Scientist: The target is a DUF5753 domain-containing protein from Micromonospora.

Target sequence: MRPGQSKGDSEDMMRGLVLMESLAGGRLPMPLPAVVVRQYPHLLGGTLPVQITELSVTRHRVLTVAMQVAEVLLPQRFYAHFLDDERMYVAFPNCVTVIDRDDPASADTARAVGALFDIPAAQMRFEEMFVNDHPDSPRTEAA

Starting minibinder: MSEEENKLLEYRIVLEKGGKIKIPKLFVPKRVLKKLKRKIEKYNRKNKKKGIRLSIYFVYTLD

The two are predicted to dock like this:
């Protein structure tokens, strides 16, 4: 065992977050070249219980995975995202856009794309996601 | 058969509301493109008074 943390945040991996209720049929596409790392509950908008699935995906596969998820997202109101320290792939219904952390305009553009699918701007706080884990993630709680 | 309609297209997508530094990427299957363009047109009509416009520019088809 190497000292320090696992390689979950390694230079080759991106972390995905998917709301299971956002998927047609309630299931991830299969086969999916991604690893389920953890699953945990969340109240979307404080009222709607959903299950968050966290995925680990190599950088060279992330577009394929994001597009597979995008193809099964319900047609409005939902998105999924895949990120590392520098970049985020945002899967909207049937399309994927990219946010670069060093380009604030890319987050604004992604929010405009989300608006095409009636996603509230308050749910698209992309800049915060580079800095903070999801508040309900077990990574931010002592298991 | 993966037909031409299932091919993934790469676009650049620009939100005009002030200066920009980079032009973000957008990936969309060809079969969805016409519907997405219609959504963009509706968005631009709705936001015209705010000086906001969303534009896409084709780059290439991914294999």
């Amino acid at each position: 065992m190497r000292p320090g943390q696992s390689k979950g945040d390694s230079e080759d991996m991106m972390r995905g977050l998917v709301l299971m209720e956002s998927l047609a049929g309630g299931r991830l596409p299969m086969p999916l070249p991604a690893v389920v790392v953890r699953q945990y509950p969340h109240l979307l908008g404080g009222t709607l219980p959903v299950q968050i699935t966290e995925l680990s995906v190599t950088r060279h596969r992330v577009l394929t995975v994001a597009m597979q998820v995008a193809e099964v997202l319900l047609p409005q109101r939902f998105y999924a995202h895949f990120l590392d320290d520098e970049r985020m792939y945002v899967a909207f219904p049937n399309c994927v856009t990219v946010i670069d952390r060093d380009d604030p305009a890319s987050a604004d553009t992604a929010r405009a794309v989300g608006a095409l699918f009636d996603i509230p701007a308050a749910q698209m706080r992309f800049e915060e996601m580079f800095v903070n884990d999801h508040p309900d993630s077990p990574r931010t709680e002592a298991a | 058969m993966s037909e031409e309609e299932n091919k993934l297209l790469e676009y650049r997508i620009v939100l005009e509301k002030g200066g920009k530094i980079k032009i973000p990427k957008l990936f969309v299957p060809k079969r969805v493109l016409k519907k997405l363009k219609r959504k963009i047109e509706k968005y631009n009509r709705k936001n015209k008074k705010k000086g906001i416009r969303l534009s896409i520019y084709f780059v290439y088809t991914l294999d």

All structures and binding effects here are predictions from computed interfaces, not measurements.

How would you label Y43I in the binder: beneficial, detrimental or neutral?

Colleague: Strongly detrimental to predicted binding. Tyr43, on the binder's helix, rests against the target's Ala115 and Leu116. The mutant cannot be placed reliably on the target, so there are no new contacts to explain the loss. The starting design remains the parent.

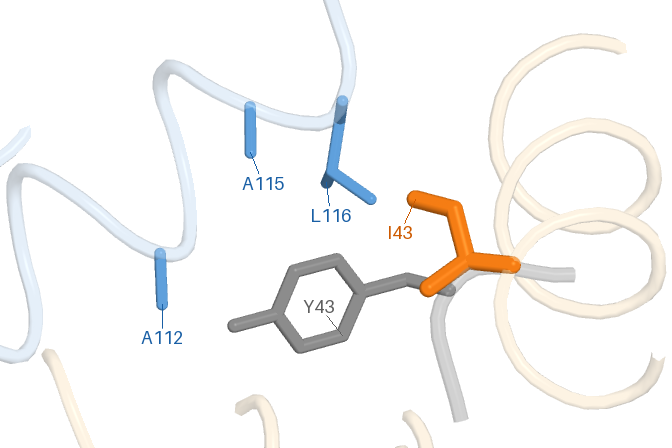
Y43I near target Ala112, Ala115 and Leu116, with the old side chain gray, the new one orange and target residues blue. In every panel, a dashed line is a polar contact in that particular model; only those that persist from model to model count as bonds in the text.

Scientist: Is F27Y an improvement over the parent?

Colleague: No, it's predicted to be on par, so it isn't kept. On the binder's second strand, either ring touches target Leu63 and Val96, and the backbone hydrogen bond to Val96 holds. Contact with target Val98 disappears at no evident cost.

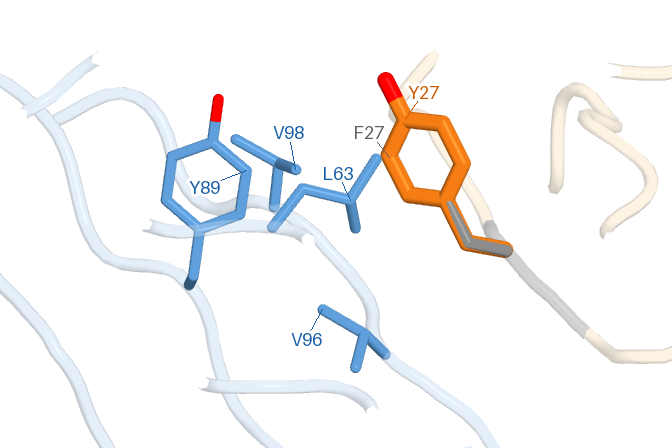
F27Y with target Leu63, Tyr89, Val96 and Val98.

Scientist: Any binding benefit from V28F?

Colleague: Yes, a predicted benefit. Both side chains lie against target Cys95 from the second strand. The larger ring may cover it more fully, though it finds no new partner. This mutant becomes the parent.

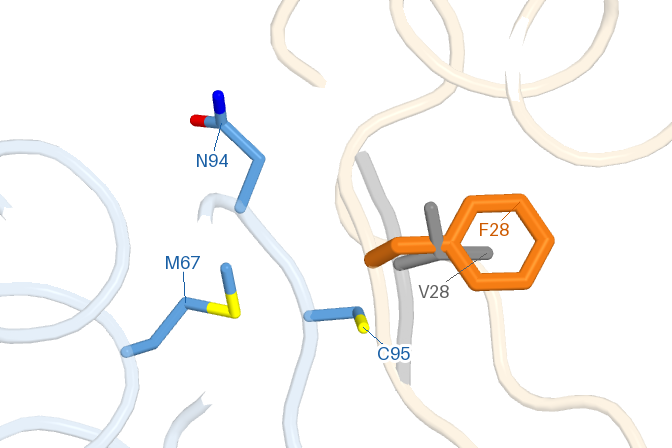
V28F with target Met67, Asn94 and Cys95.

Scientist: P29A+L54D+L62E would impair recognition of the target. True?

Colleague: True, severely so in the prediction. Ala29 only grazes target Met67, where proline sat snugly. On the third strand, Asp54 gives up leucine's contacts with target Ala112 and Leu116, while Glu62 loses a faint touch on target Leu63. Stripping nonpolar contacts probably hurts, but no single edit can be blamed. The parent stays.

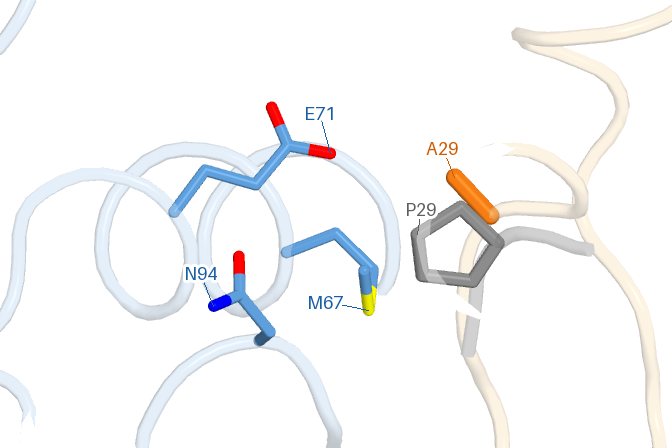
P29A with target Met67, Glu71 and Asn94.

Scientist: Would I21F+K25P+E41K bind less well than the parent?

Colleague: No, it's expected to bind better, and all three edits carry forward. Positions 21 and 41 have no lasting target contact before or after. Pro25, lacking an amide hydrogen, loses the backbone hydrogen bond with target Val98 but nestles against it and keeps the bond to target Thr97. Binder Lys17 gains a salt bridge to target Asp108, and binder Leu26 reaches target Val113. Which edit helps is unresolved.

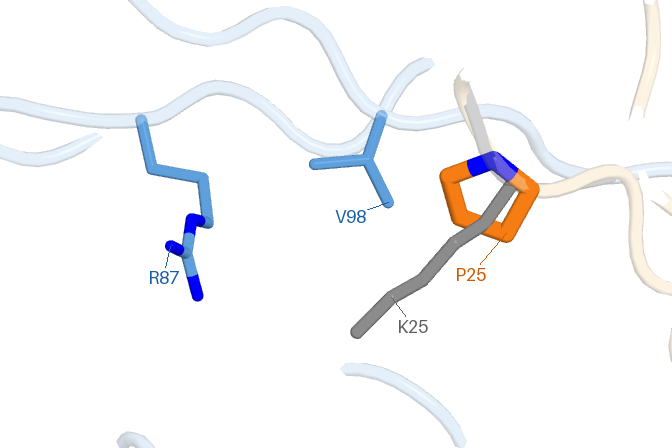
K25P with target Arg87 and Val98.

Scientist: Which label fits I13P+L36F+L54F?

Colleague: Detrimental, by a large predicted margin, so the parent stays. Pro13 still touches target Thr109, Phe36 gains contact with target Cys95, Leu116 and Phe117, and Phe54 trades target Leu116 for Val113. Binder Phe27 loses its packing against target Val96. That hardly explains such a drop; perhaps proline distorts the first strand or the rings crowd each other.

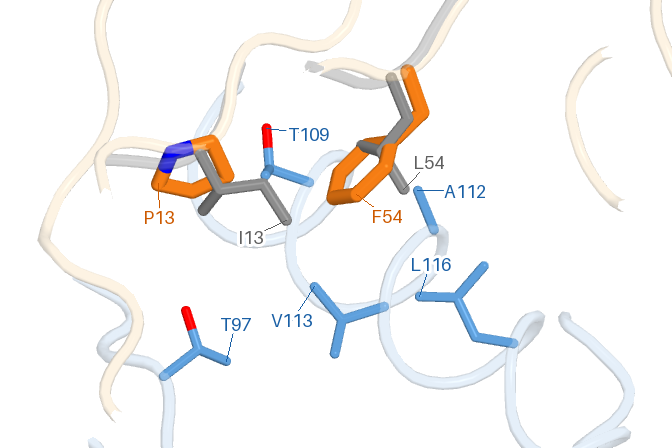
L54F and I13P with target Thr109, Ala112, Val113 and Leu116.

Scientist: Does P24W+L26V+L54Y improve on the parent?

Colleague: No, it's a big step backward in the prediction and is dropped. Trp24 retains contact with target Thr109, but the shorter Val26 loses leucine's fit against target Cys95 and Val113. Tyr54 leaves target Leu116 and only skims Ala112. Looser hydrophobic packing is a plausible cause, though the edits aren't separated.

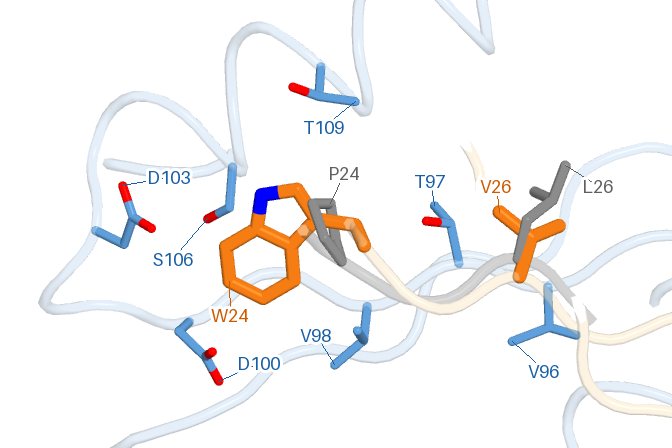
P24W and L26V with target Val96, Thr97, Val98, Ser106 and Thr109.

Scientist: Is there any benefit from P24G?

Colleague: Yes, a large predicted benefit, making this the new parent. Glycine scarcely reaches target Thr109, which proline leaned on. However, binder Lys22 now lies against target Ala105 and Asp108, taking over the salt bridge from binder Lys17. Glycine's backbone freedom may let the second strand settle more favorably.

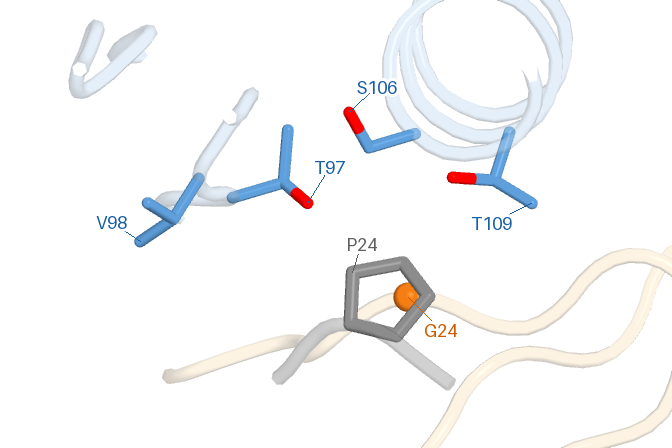
P24G with target Thr97, Val98, Ser106 and Thr109.

Scientist: Y43N would impair recognition. Is that true?

Colleague: Not true; predicted recognition stays steady, and the parent is unchanged. Asn43 keeps target Leu116 but loses Ala115, and binder Lys39 slips off Leu116. The ring thus seems dispensable here. Isoleucine fared far worse in an earlier parent, and the contacts don't say why.

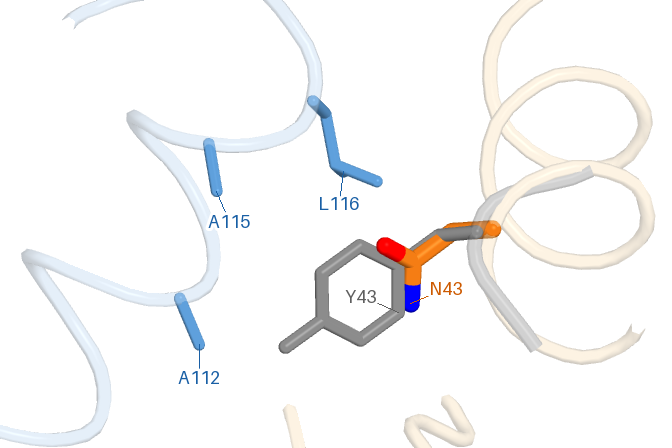
Y43N with target Ala112, Ala115 and Leu116.

Scientist: Would the I13V+P25L+V32N mutant bind less well?

Colleague: No, about as well in the model. Val13 keeps target Val113. Leu25 still touches target Val98 but loses the hydrogen bond to Thr97, while Asn32 adds one to the backbone of target Asn94. These changes may offset each other, and none is retained.

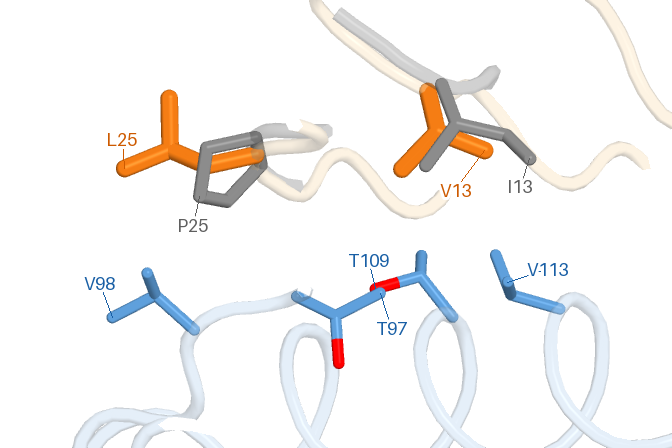
P25L and I13V with target Thr97, Val98, Thr109 and Val113.

Scientist: Is F27M beneficial, detrimental or neutral?

Colleague: Neutral, as predicted binding goes. Methionine preserves the contacts with target Leu63 and Val96 and the backbone pairing, suggesting that a flexible hydrophobic chain can stand in for the ring. Phe27 stays.

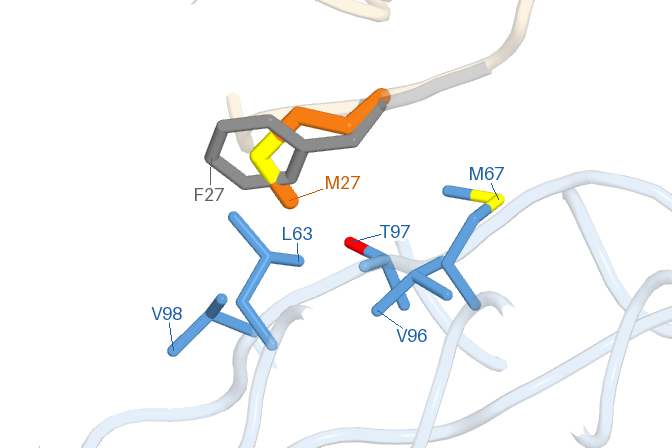
F27M with target Leu63, Met67, Val96 and Val98.

Scientist: Is I23F an improvement?

Colleague: No, it's computed to be level with the parent, which stays. Ile23 brushes target Thr109, and phenylalanine adds only glancing contacts with target Ala105 and Ser106. Binder Ile13 and Leu15 regain Thr109 to no apparent advantage.

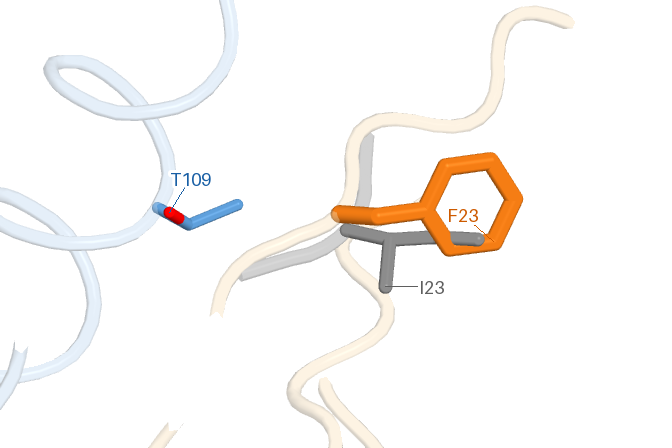
I23F with target Thr109.

Scientist: Does E4D bring any benefit?

Colleague: No benefit and no harm are predicted. Neither acidic side chain engages the target steadily from this binder loop, so shortening it probably matters little. Glu4 remains.

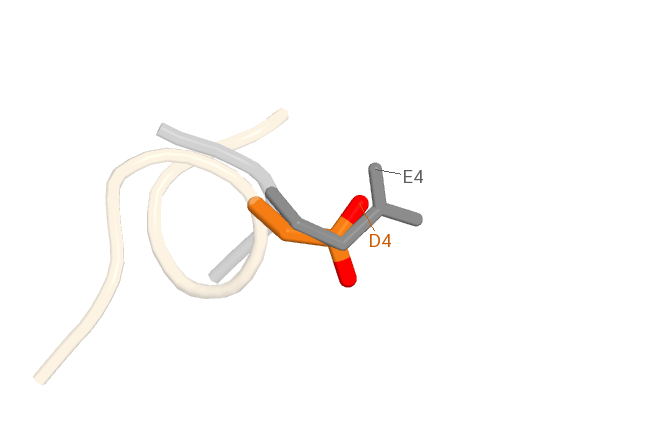
E4D, with no target residue close enough to be drawn.

Scientist: True or false: P25M would impair recognition?

Colleague: False; modelled recognition holds. Methionine keeps both the backbone hydrogen bond to target Thr97 and the contact with Val98, so proline's ring appears unnecessary, although the parent retains it.

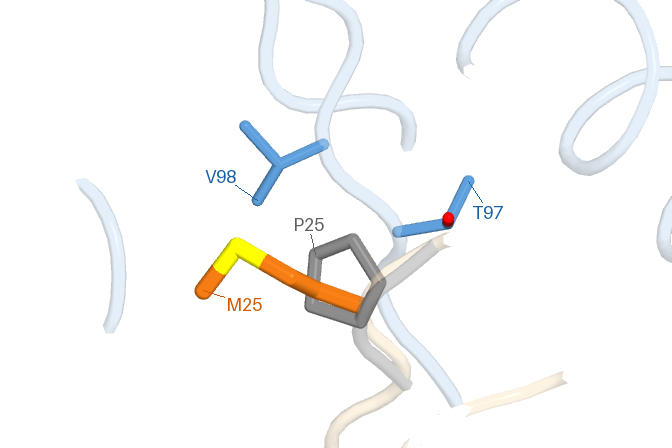
P25M with target Thr97 and Val98.

Scientist: Would I40L weaken binding?

Colleague: No, it's expected to bind about as well. Both residues meet target Leu116 from the binder's helix, and their similar size and hydrophobicity probably make them interchangeable. Ile40 stays.

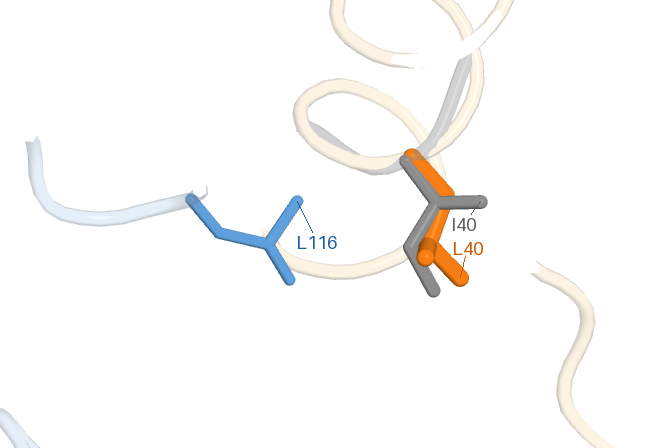
I40L with target Leu116.

Scientist: What label does I23T get?

Colleague: Neutral in the prediction, and it isn't kept. Threonine grazes target Thr109 as isoleucine does, and Ser106 too. With aromatic and small polar replacements both tolerated, this position looks peripheral.

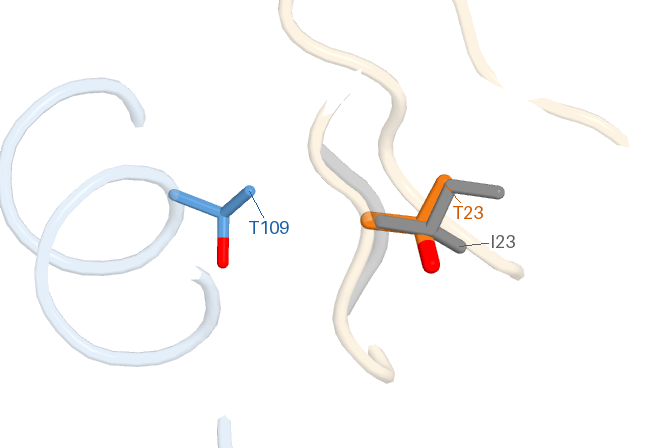
I23T with target Thr109.

Scientist: Is K22Y+L26S+Y43F better than the parent?

Colleague: No, predicted binding is far worse, so the parent stands. Tyr22 keeps target Ala105 but loses the salt bridge to Asp108. Ser26 exchanges packing against target Cys95 and Val113 for a hydrogen bond to the Val96 backbone. Phe43 preserves tyrosine's contacts, so suspicion falls on the other two edits, though neither is isolated.

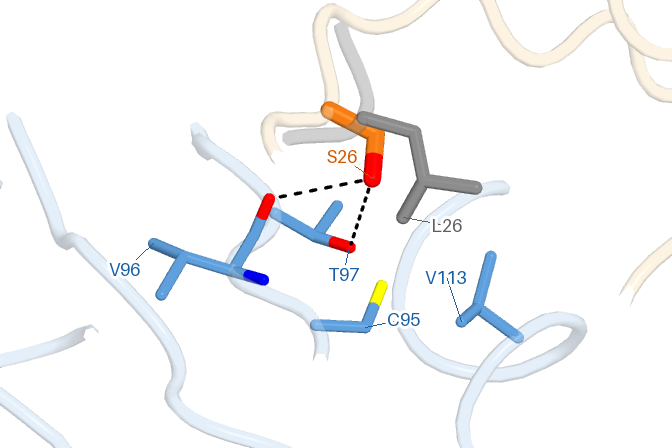
L26S with target Cys95, Val96, Thr97 and Val113.

Scientist: Any gain from P25S?

Colleague: No predicted gain or loss, and it isn't adopted. Serine lets go of target Val98 while its backbone still bonds to Thr97, suggesting that this side chain contributes little.

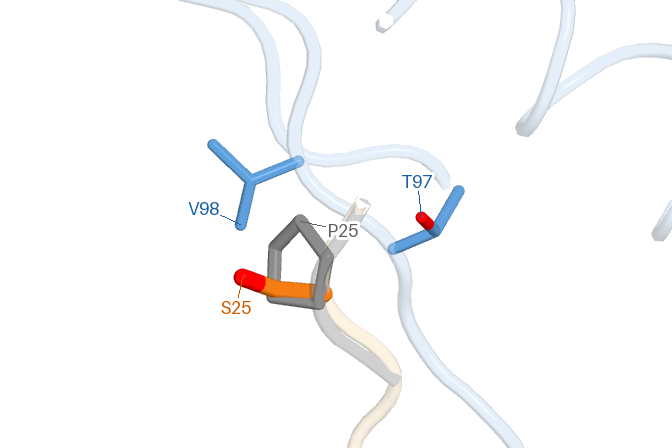
P25S with target Thr97 and Val98.

Scientist: Which design comes out best overall?

Colleague: The one carrying I21F+P24G+K25P+V28F+E41K. It is predicted to bind far better than the start, with a confidently modelled interface.

Its sequence: MSEEENKLLEYRIVLEKGGKFKIGPLFFPKRVLKKLKRKIKKYNRKNKKKGIRLSIYFVYTLD

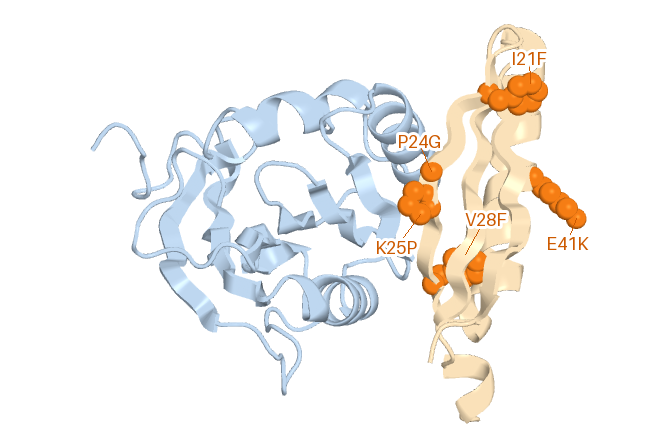
The whole final complex, with the target pale blue, the binder pale orange and side chains that differ from the start as orange spheres.

Scientist: What does this target want from a binder?

Colleague: The predictions favor a binder strand paired with the target's strand at Val96 and lined with hydrophobic side chains. Binder Leu26 spans target Cys95 and Val113, position 27 covers target Leu63 and Val96 with a ring or methionine, and phenylalanine beats valine at 28. Glycine is strongly preferred to proline at 24, where it comes with a salt bridge from binder Lys22 to target Asp108.

Alongside that strand, binder Lys39, Ile40, Tyr43 and Leu54 gather around the target's helical Leu116. Leucine also serves at 40 and asparagine at 43, while binder positions 23 and 25 accept varied side chains.

The predictions argue against isoleucine at 43, at least in the starting design. They also caution against shrinking binder Leu26 or making binder Leu54 charged or aromatic. Every mutant with such a change fares far worse, although each carries other edits too.